Edits to a helical minibinder against a Bacteroidota outer membrane beta-barrel protein

Target, an outer membrane protein beta-barrel domain-containing protein from Bacteroidota (possibly one domain of it): MAQVPPVTYPKVAGYVGIIHPLVTFSKEGTTTNFNDHYVVGMPTGINIWKSARVGFTFEAVPFIRVENRTSRMSNFLFHPGILVALGNGFTFAGRAAFETSGRYGFTPVLSRAIIRNKNSSYFAALPVPVRFGNKHPTAITVGLQLGIAF
Starting binder, a 92-residue minibinder: MEDFAEAFVDFYLAFLARIYDFLKDAPDEKRKKLKKEFKGNLLLNGYAFKEYLKENPELKSRYRDFLEGLDELIGKADDDDFDFEEFLEKYR

Predicted complex (target, then binder):
């Protein structure tokens, strides 16, 4: 019988990456990120795994908006949440959203480790932000995130 | 909001500590690139936080020491003789 190595928790991992919002749905219609403007988010995060199966996550995301050949920081998002490992490199995150835009909400995220190295991994994720408030209609966005965890 | 600022500062300091530990164990051939990438990430988030605080002198005063550390990073990030790992060590 093989010896089970000891596992030490909590385990802390950092990550960085890029988020591309792709399409946003609201009662005012559907918009895309690639017609008359471009928005990109630059996430930085800390994951704290309490066990192999569950953990906490904290993420900050500056967003840059490019429109009419100018760029500006359009939003700064703080994104605390929970993590649930699903097996086969898949992770679910449930995040609460607090933004300098004045909006708030939640973001379910499904992610998967794609390339695993000795001390890091590359991952892809599908965040689906849901946002409320600040006198704008409820919006649901589908995005793509690529990142490096360490 | 005061809760946002406190949460961000706690997060940023935890991230500094994590990248220090990661860089310490990184292979030598990767360290220069990793330092450049981490500095860029820290600067972007630092600028975002300073922008968030620009109209709030009470929060600027409350986080004065944190902001001084951030200003050091911003001012020195492109200097050839800036010891980024020594900077990070201050926040372990």
């Amino acid at each position: 019988m093989a010896q089970v190595p000891p596992v030490t928790y909590p385990k802390v991992a950092g990550y960085v990456g890029i988020i591309h919002p792709l399409v946003t749905f609201s009662k005012e219609g559907t918009t895309t990120n690639f017609n008359d403007h471009y928005v990109v988010g630059m996430p930085t995060g800390i994951n704290i795994w309490k066990s192999a199966r569950v953990g906490f996550t904290f993420e900050a995301v500056p967003f840059i908006r490019v429109e009419n050949r100018t760029s500006r920081m359009s939003n700064f998002l703080f994104h605390p949440g929970i993590l649930v490992a699903l097996g086969n490199g898949f992770t679910f995150a449930g995040r609460a959203a607090f933004e300098t835009s004045g909006r708030y909400g939640f973001t379910p995220v499904l992610s998967r480790a794609i390339i695993r190295n000795k001390n890091s991994s590359y991952f892809a994720a599908l965040p689906v932000p849901v946002r409320f408030g600040n006198k704008h209609p409820t919006a649901i966005t589908v995005g793509l995130q690529l990142g490096i965890a360490f | 909001m005061e809760d946002f600022a406190e949460a961000f500062v706690d997060f940023y300091l935890a991230f500094l500590a994590r990248i220090y530990d990661f860089l310490k164990d990184a292979p030598d051939e990767k360290r220069k690139k990793l330092k450049k990438e981490f500095k860029g990430n820290l600067l972007l988030n630092g600028y975002a936080f300073k922008e968030y605080l620009k109209e709030n002198p009470e929060l600027k005063s409350r986080y004065r020491d944190f902001l001084e550390g951030l200003d050091e990073l911003i001012g020195k990030a492109d200097d050839d003789d800036f010891d980024f790992e020594e900077f990070l060590e201050k926040y372990r």

Everything said here about binding comes from computation, structures and outcomes alike; nothing was measured at the bench, and whether any of these designs really binds is unknown.

The site on the target is mostly a greasy face of beta strands, with V12, V16, I46, F58, A60, P62, F76, F78 and F150 prominent, and T44 as a polar spot among them. Loop residues M42, P43, T100, N119 and S120 lie around it. The binder covers this face with two helices. From helix 1, F4, A7, F8, F11, F15, I19 and F22 supply hydrophobic contacts, while R18 reaches the backbone of F150 with a hydrogen bond. From helix 2, L44 and A48 sit near P62 and M73, N41 and N45 hydrogen-bond to the target's T44, and Y52 touches T100. This starting design was the first parent sequence.

The first mutant carried A to K at position 48. Per the model, binding after this edit moved sharply downward relative to the parent sequence. In the parent, A48 on helix 2 rested against the target's P62, M73 and F76; the model could not place K48 reliably. A likely reason is that a long, charged side chain suits such an apolar patch poorly. The parent stayed as it was.

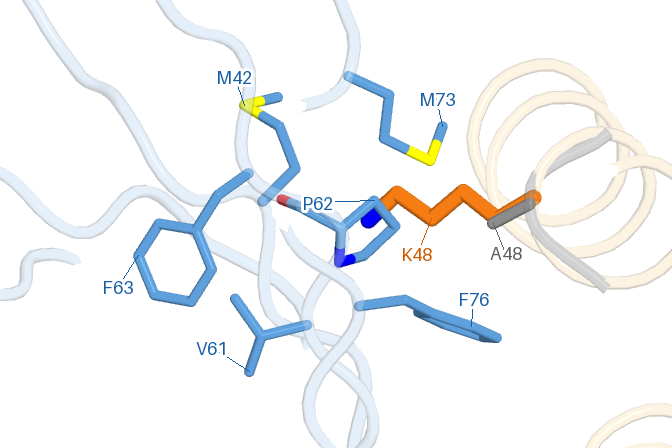
A to K at position 48, laid onto the earlier design's pose, with the old side chain in gray, the new one in orange and target residues including P62, M73 and F76 in blue. In every panel, a dashed line is a polar contact in that particular model; a bond that most other predictions lack is treated as absent in the text.

The next mutant combined F to W at position 8 with N to M at position 41. Predicted status of the pair: affinity greatly diminished versus the parent sequence. F8 had touched the target's A60 and F76, and N41 had hydrogen-bonded to T44. Neither replacement settled into a dependable position. Methionine cannot make that side-chain hydrogen bond, which may have hurt, but the two edits were never separated. Neither was kept.

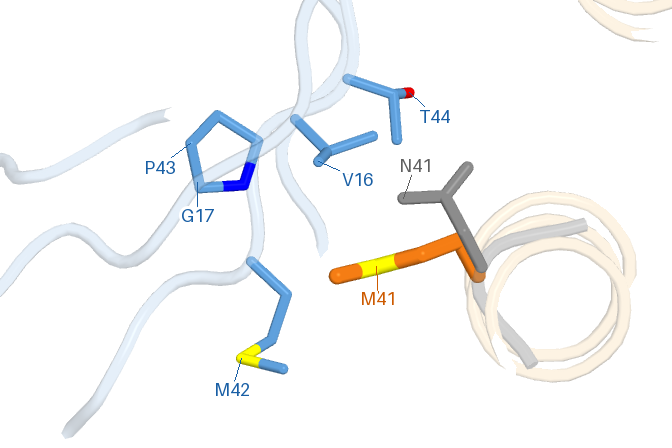
N to M at position 41, shown with target residues V16, G17, M42, P43 and T44.

Another mutant paired A to F at position 14 with F to H at position 49. It would seem that the pair left affinity for the target much lower. In the parent, both residues were marginal, A14 just reaching I46 and F49 just reaching F76, so lost contacts explain little. A bulky ring at 14 may have been hard to accommodate, though the blame cannot be divided. The parent was unchanged.

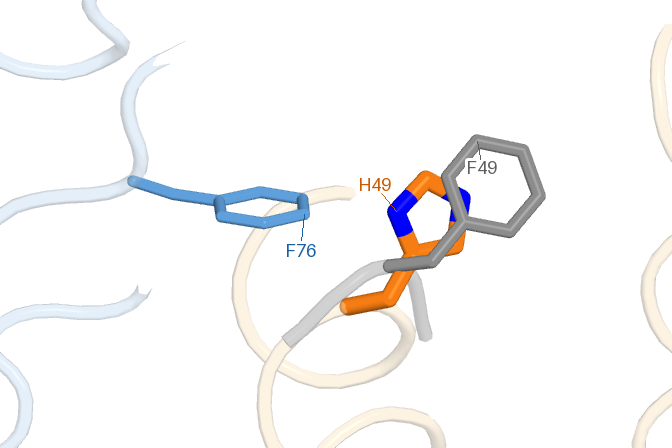
F to H at position 49, laid onto the earlier design's pose, with the target's F76.

L to F at position 44 came next, alone. The short version: likely worse binding than the parent, by a plain margin. L44 had sat against the target's M42, P62 and M73; F44 kept M42 and P62 but exchanged M73 for I64. Elsewhere, F11 gained E59 while F4 lost F98. Both side chains are hydrophobic, so the larger, stiffer ring probably fits this pocket less well. Leucine stayed.

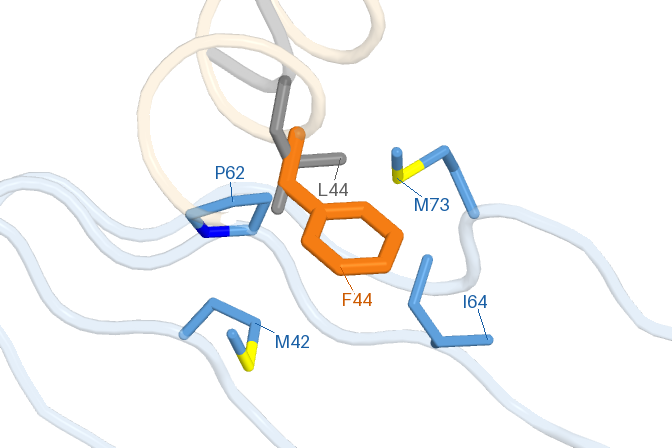
L to F at position 44, with target residues M42, P62, I64 and M73.

F to A at position 15 was also tested alone. Per the model, binding moved steeply downward relative to the parent sequence. F15, midway along helix 1, had contacted the target's V16, T44, I46 and F150. With alanine the placement became unreliable, perhaps because so small a side chain leaves much of that apolar surface unfilled. The edit was dropped.

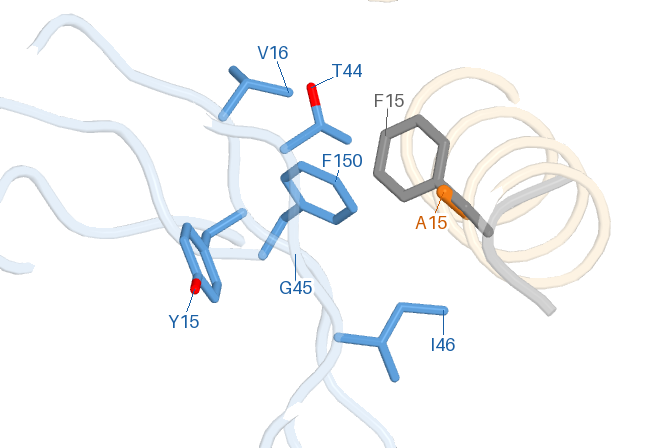
F to A at position 15, with target residues including V16, T44, I46 and F150.

A further mutant joined F to E at position 15 with F to A at position 22. Predicted status: affinity far below that of the parent sequence. F15 had its contacts described above, and F22 had touched N119 and F150; neither new residue was modelled dependably. A negative charge among hydrophobic neighbors is a plausible problem at 15, but the share due to A22 is unknown. The parent held.

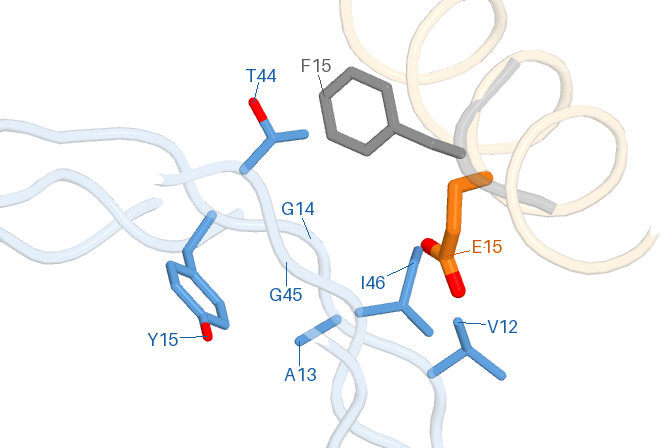
F to E at position 15, laid onto the earlier design's pose, with target residues including V12, T44 and I46.

Then came R to K at position 18 with A to G at position 48. It would seem that this pair left affinity for the target higher, by a plain margin. R18 had hydrogen-bonded to the backbone of F150; K18 instead bonded to the backbone of V12 and also touched A13, I46 and F150. G48 kept only slight contact with M73 and F76. A7 and F8 both gained F58, and A14 gained firmer contact with I46. Lysine keeps the positive charge with a slimmer side chain, which may help, but the pair was not split. Both edits were carried forward, making K18 and G48 part of the new parent sequence.

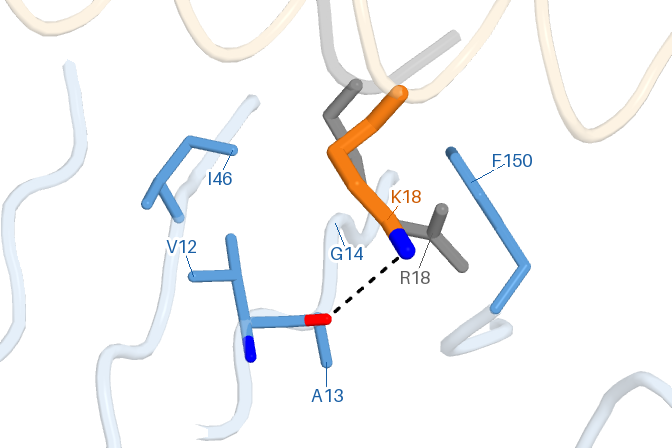
R to K at position 18, with target residues V12, A13, G14, I46 and F150.

On that parent, F to L at position 8 was tried. The short version: likely much worse binding. F8 had met the target's F58, A60, F76 and F78, whereas L8 touched only F78. The whole pose shifted, and contacts from A7, A14 and Y52 were lost, although F49 gained F76. Leucine is hydrophobic too, so the missing aromatic bulk is the likelier cause. F8 remained.

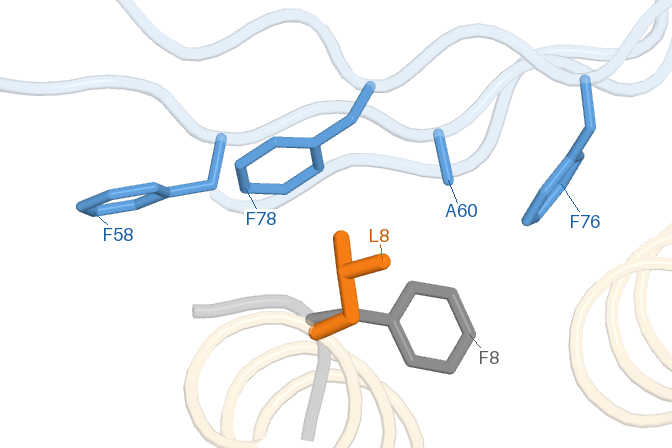
F to L at position 8, with target residues F58, A60, F76 and F78.

The following mutant held F to Y at position 11 and F to K at position 15. Per the model, binding moved far downward from the parent sequence. F11 had packed against T44, G45, I46, F58 and A60, next to the surface covered by F15. Neither Y11 nor K15 could be placed with assurance. Both edits bring polarity into a largely apolar region, a reasonable suspect, though their effects cannot be told apart. Both were discarded.

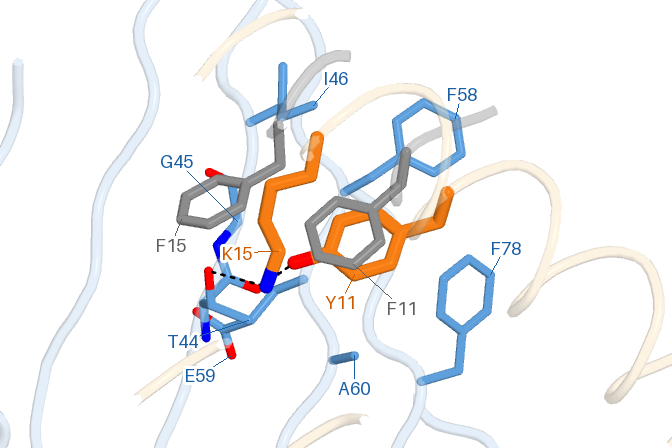
F to Y at position 11 and F to K at position 15, with target residues including T44, I46, F58 and A60.

F to W at position 22 followed, by itself. Predicted status: affinity strongly diminished versus the parent sequence. F22 had touched the target's N119, S120 and F150; W22 kept only F150. F4, F11 and A14 each lost a contact as well, with F78, A60 and I46 respectively. The larger indole may have disturbed how the helix sat. Phenylalanine was retained.

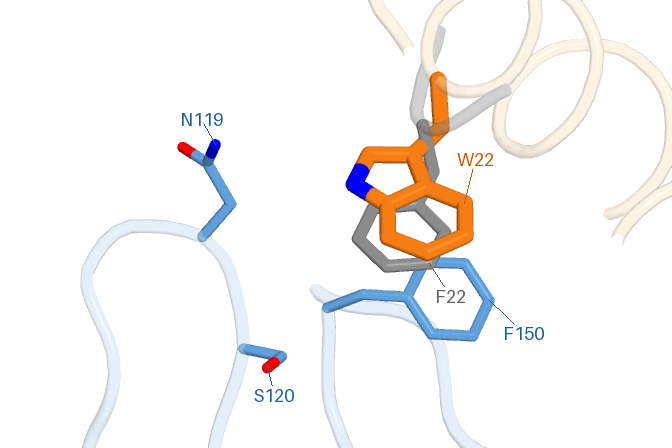
F to W at position 22, with target residues N119, S120 and F150.

In the next mutant, F to N at position 15 stood alone. It would seem that it left affinity for the target much lower. The parent's F15 still covered V16, T44, I46 and F150, and N15 had no dependable placement there. Asparagine is both smaller and polar, a poor substitute on a mainly hydrophobic surface. The parent did not change.

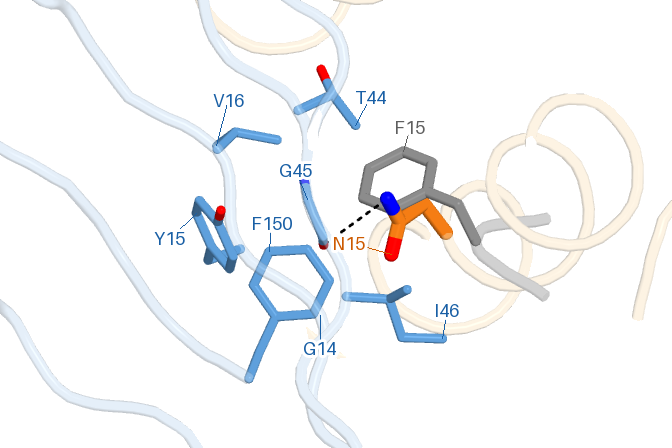
F to N at position 15, with target residues including V16, T44, I46 and F150.

A to Y at position 14 and F to Y at position 15 were then made together. The short version: likely far worse binding than the parent. A14 had touched I46 beside F15's larger footprint, and neither tyrosine was positioned reliably. Y15 keeps the aromatic ring but adds a hydroxyl, and Y14 adds considerable bulk; either could be at fault. Neither edit went forward.

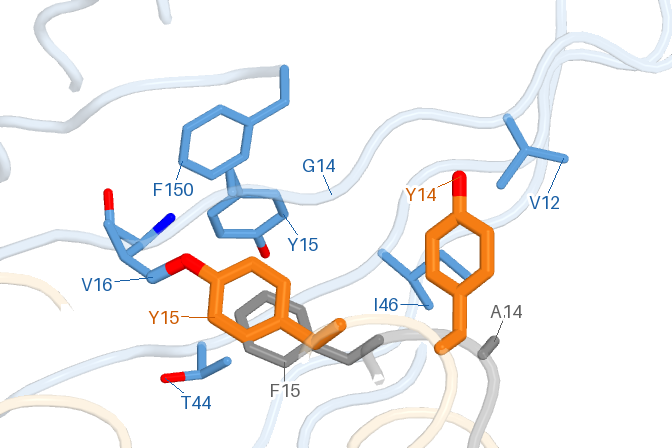
A to Y at position 14 and F to Y at position 15, with target residues including V16, T44, I46 and F150.

On helix 2, Y to N at position 47 was joined with Y to S at position 52. Per the model, binding moved well downward relative to the parent sequence. Y47 had only grazed M73, while Y52 had rested on F78 and T100. Neither replacement was placed convincingly. Losing the ring at 52 is the more obvious cost, but that remains an inference from a double edit. Both tyrosines stayed.

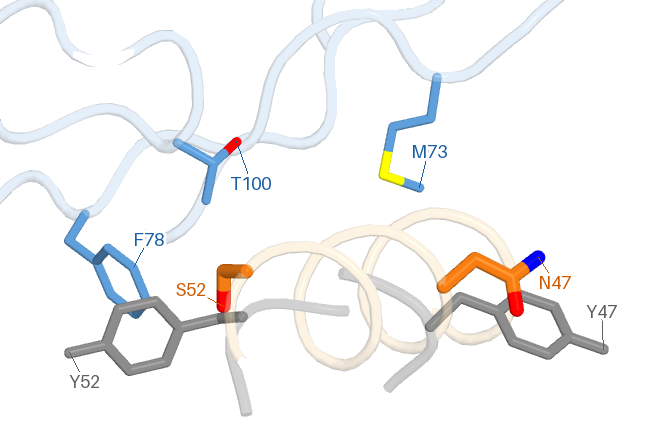
Y to N at position 47 and Y to S at position 52, laid onto the earlier design's pose, with target residues M73, F78 and T100.

F to E at position 11 was tested alone. Predicted status: affinity heavily diminished versus the parent sequence. F11's contacts with T44, G45, I46, F58 and A60 gave way to a single one with F78. Farther along the helix, I19 lost F150 and F22 lost N119 and S120. A charged side chain is probably costly in this hydrophobic setting. The edit was rejected.

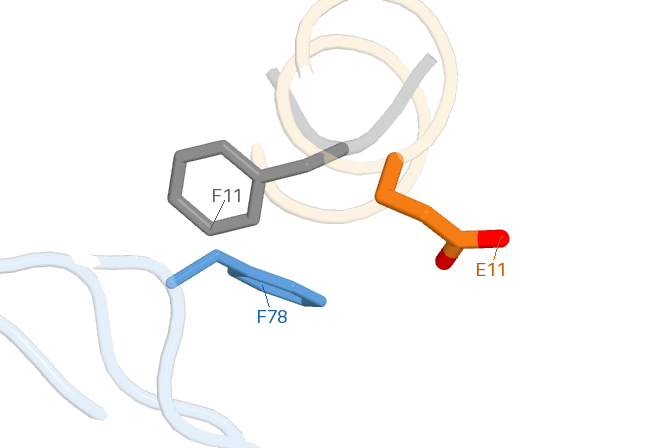
F to E at position 11, with the old binder laid onto the new pose and the target's F78 drawn.

F to M at position 22 came next. It would seem that this left affinity for the target about where it was. M22 kept F150 but lost N119 and S120, as W22 had, so those loop contacts alone do not account for the tryptophan result. F11 gained E59 and Y47 gained M73, while F8 lost F58 and F38 lost F150. Flexible, hydrophobic methionine may simply be easier to fit than tryptophan. With no gain, the parent kept F22.

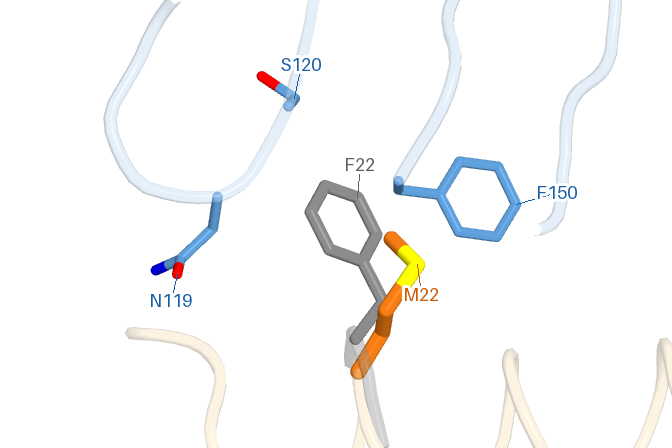
F to M at position 22, with target residues N119, S120 and F150.

Another mutant combined F to W at position 11 with G to I at position 48. The short version: likely much worse binding than the parent. F11 had its broad contact with the strands, and G48 lay only lightly against M73 and F76; neither W11 nor I48 was placed dependably. Both edits add bulk, which may be too much here, but which one mattered is unresolved. The parent stood.

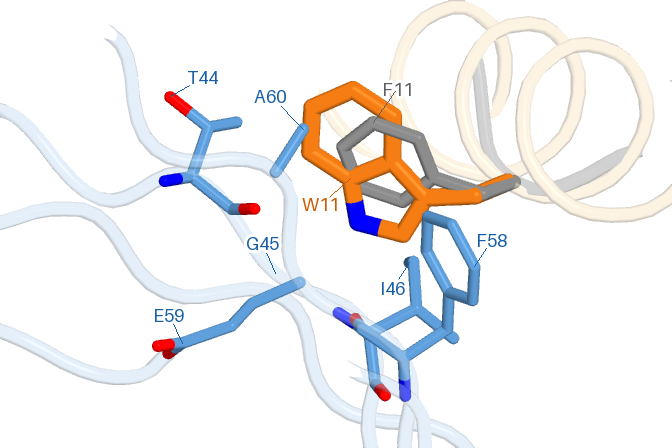
F to W at position 11, laid onto the earlier design's pose, with target residues including T44, I46, F58 and A60.

The last mutant carried F to M at position 11 alone. Per the model, binding moved upward relative to the parent sequence, by a plain margin. M11 still met T44, G45, I46 and F58 but gave up A60, so the contacts do not explain the gain. Methionine stays hydrophobic while being more flexible than phenylalanine, which might ease the fit. M11 joined K18 and G48.

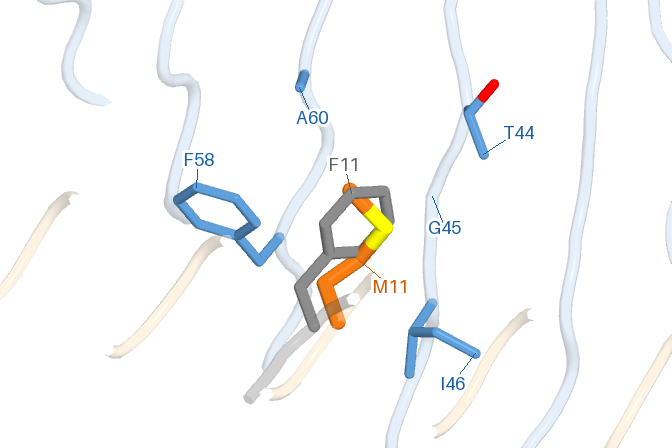
F to M at position 11, with target residues T44, G45, I46, F58 and A60.

That made this mutant the best design overall, predicted to bind far better than the starting one. It differs from the start by F to M at position 11, R to K at position 18 and A to G at position 48.

Final binder: MEDFAEAFVDMYLAFLAKIYDFLKDAPDEKRKKLKKEFKGNLLLNGYGFKEYLKENPELKSRYRDFLEGLDELIGKADDDDFDFEEFLEKYR

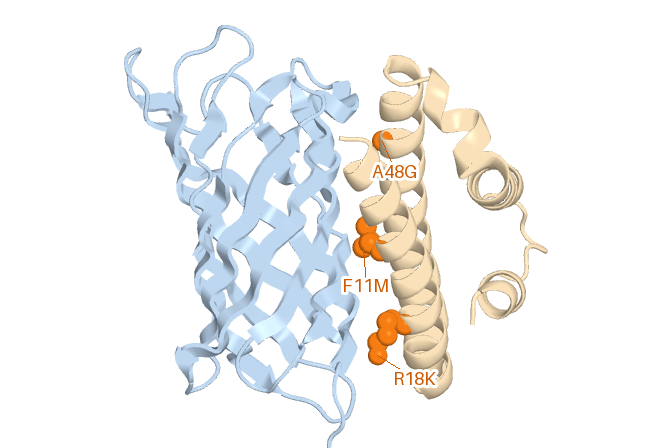
The whole final complex, with the target in pale blue, the binder in pale orange and the side chains changed from the start as orange spheres.

What this target wants, as far as the predictions show, is a hydrophobic helix 1 with carefully sized side chains. They favor phenylalanine at 15 over every alternative tried: alanine and asparagine failed alone, and glutamate, lysine and tyrosine failed in company. At 8, phenylalanine is favored over leucine; tryptophan was tried only in a pair. At 11, methionine is favored over phenylalanine and glutamate is to be avoided, with tyrosine and tryptophan doubtful. At 22, phenylalanine and methionine look equivalent, while tryptophan looks harmful.

Position 18 suits a positively charged side chain that can hydrogen-bond to the target's backbone. Lysine came with the improvement, but so did glycine at 48, so neither can claim it. Position 48 should not take lysine, and large side chains there are suspect. Leucine is preferred to phenylalanine at 44. Keeping alanine at 14, asparagine at 41 and tyrosine at 52 is sensible but less certain, since those positions were changed only alongside others. Overall, the predictions favor matching the greasy strands with well-fitted hydrophobic groups, keeping polar groups where they meet T44 or exposed backbone, and avoiding charge or excess bulk in between.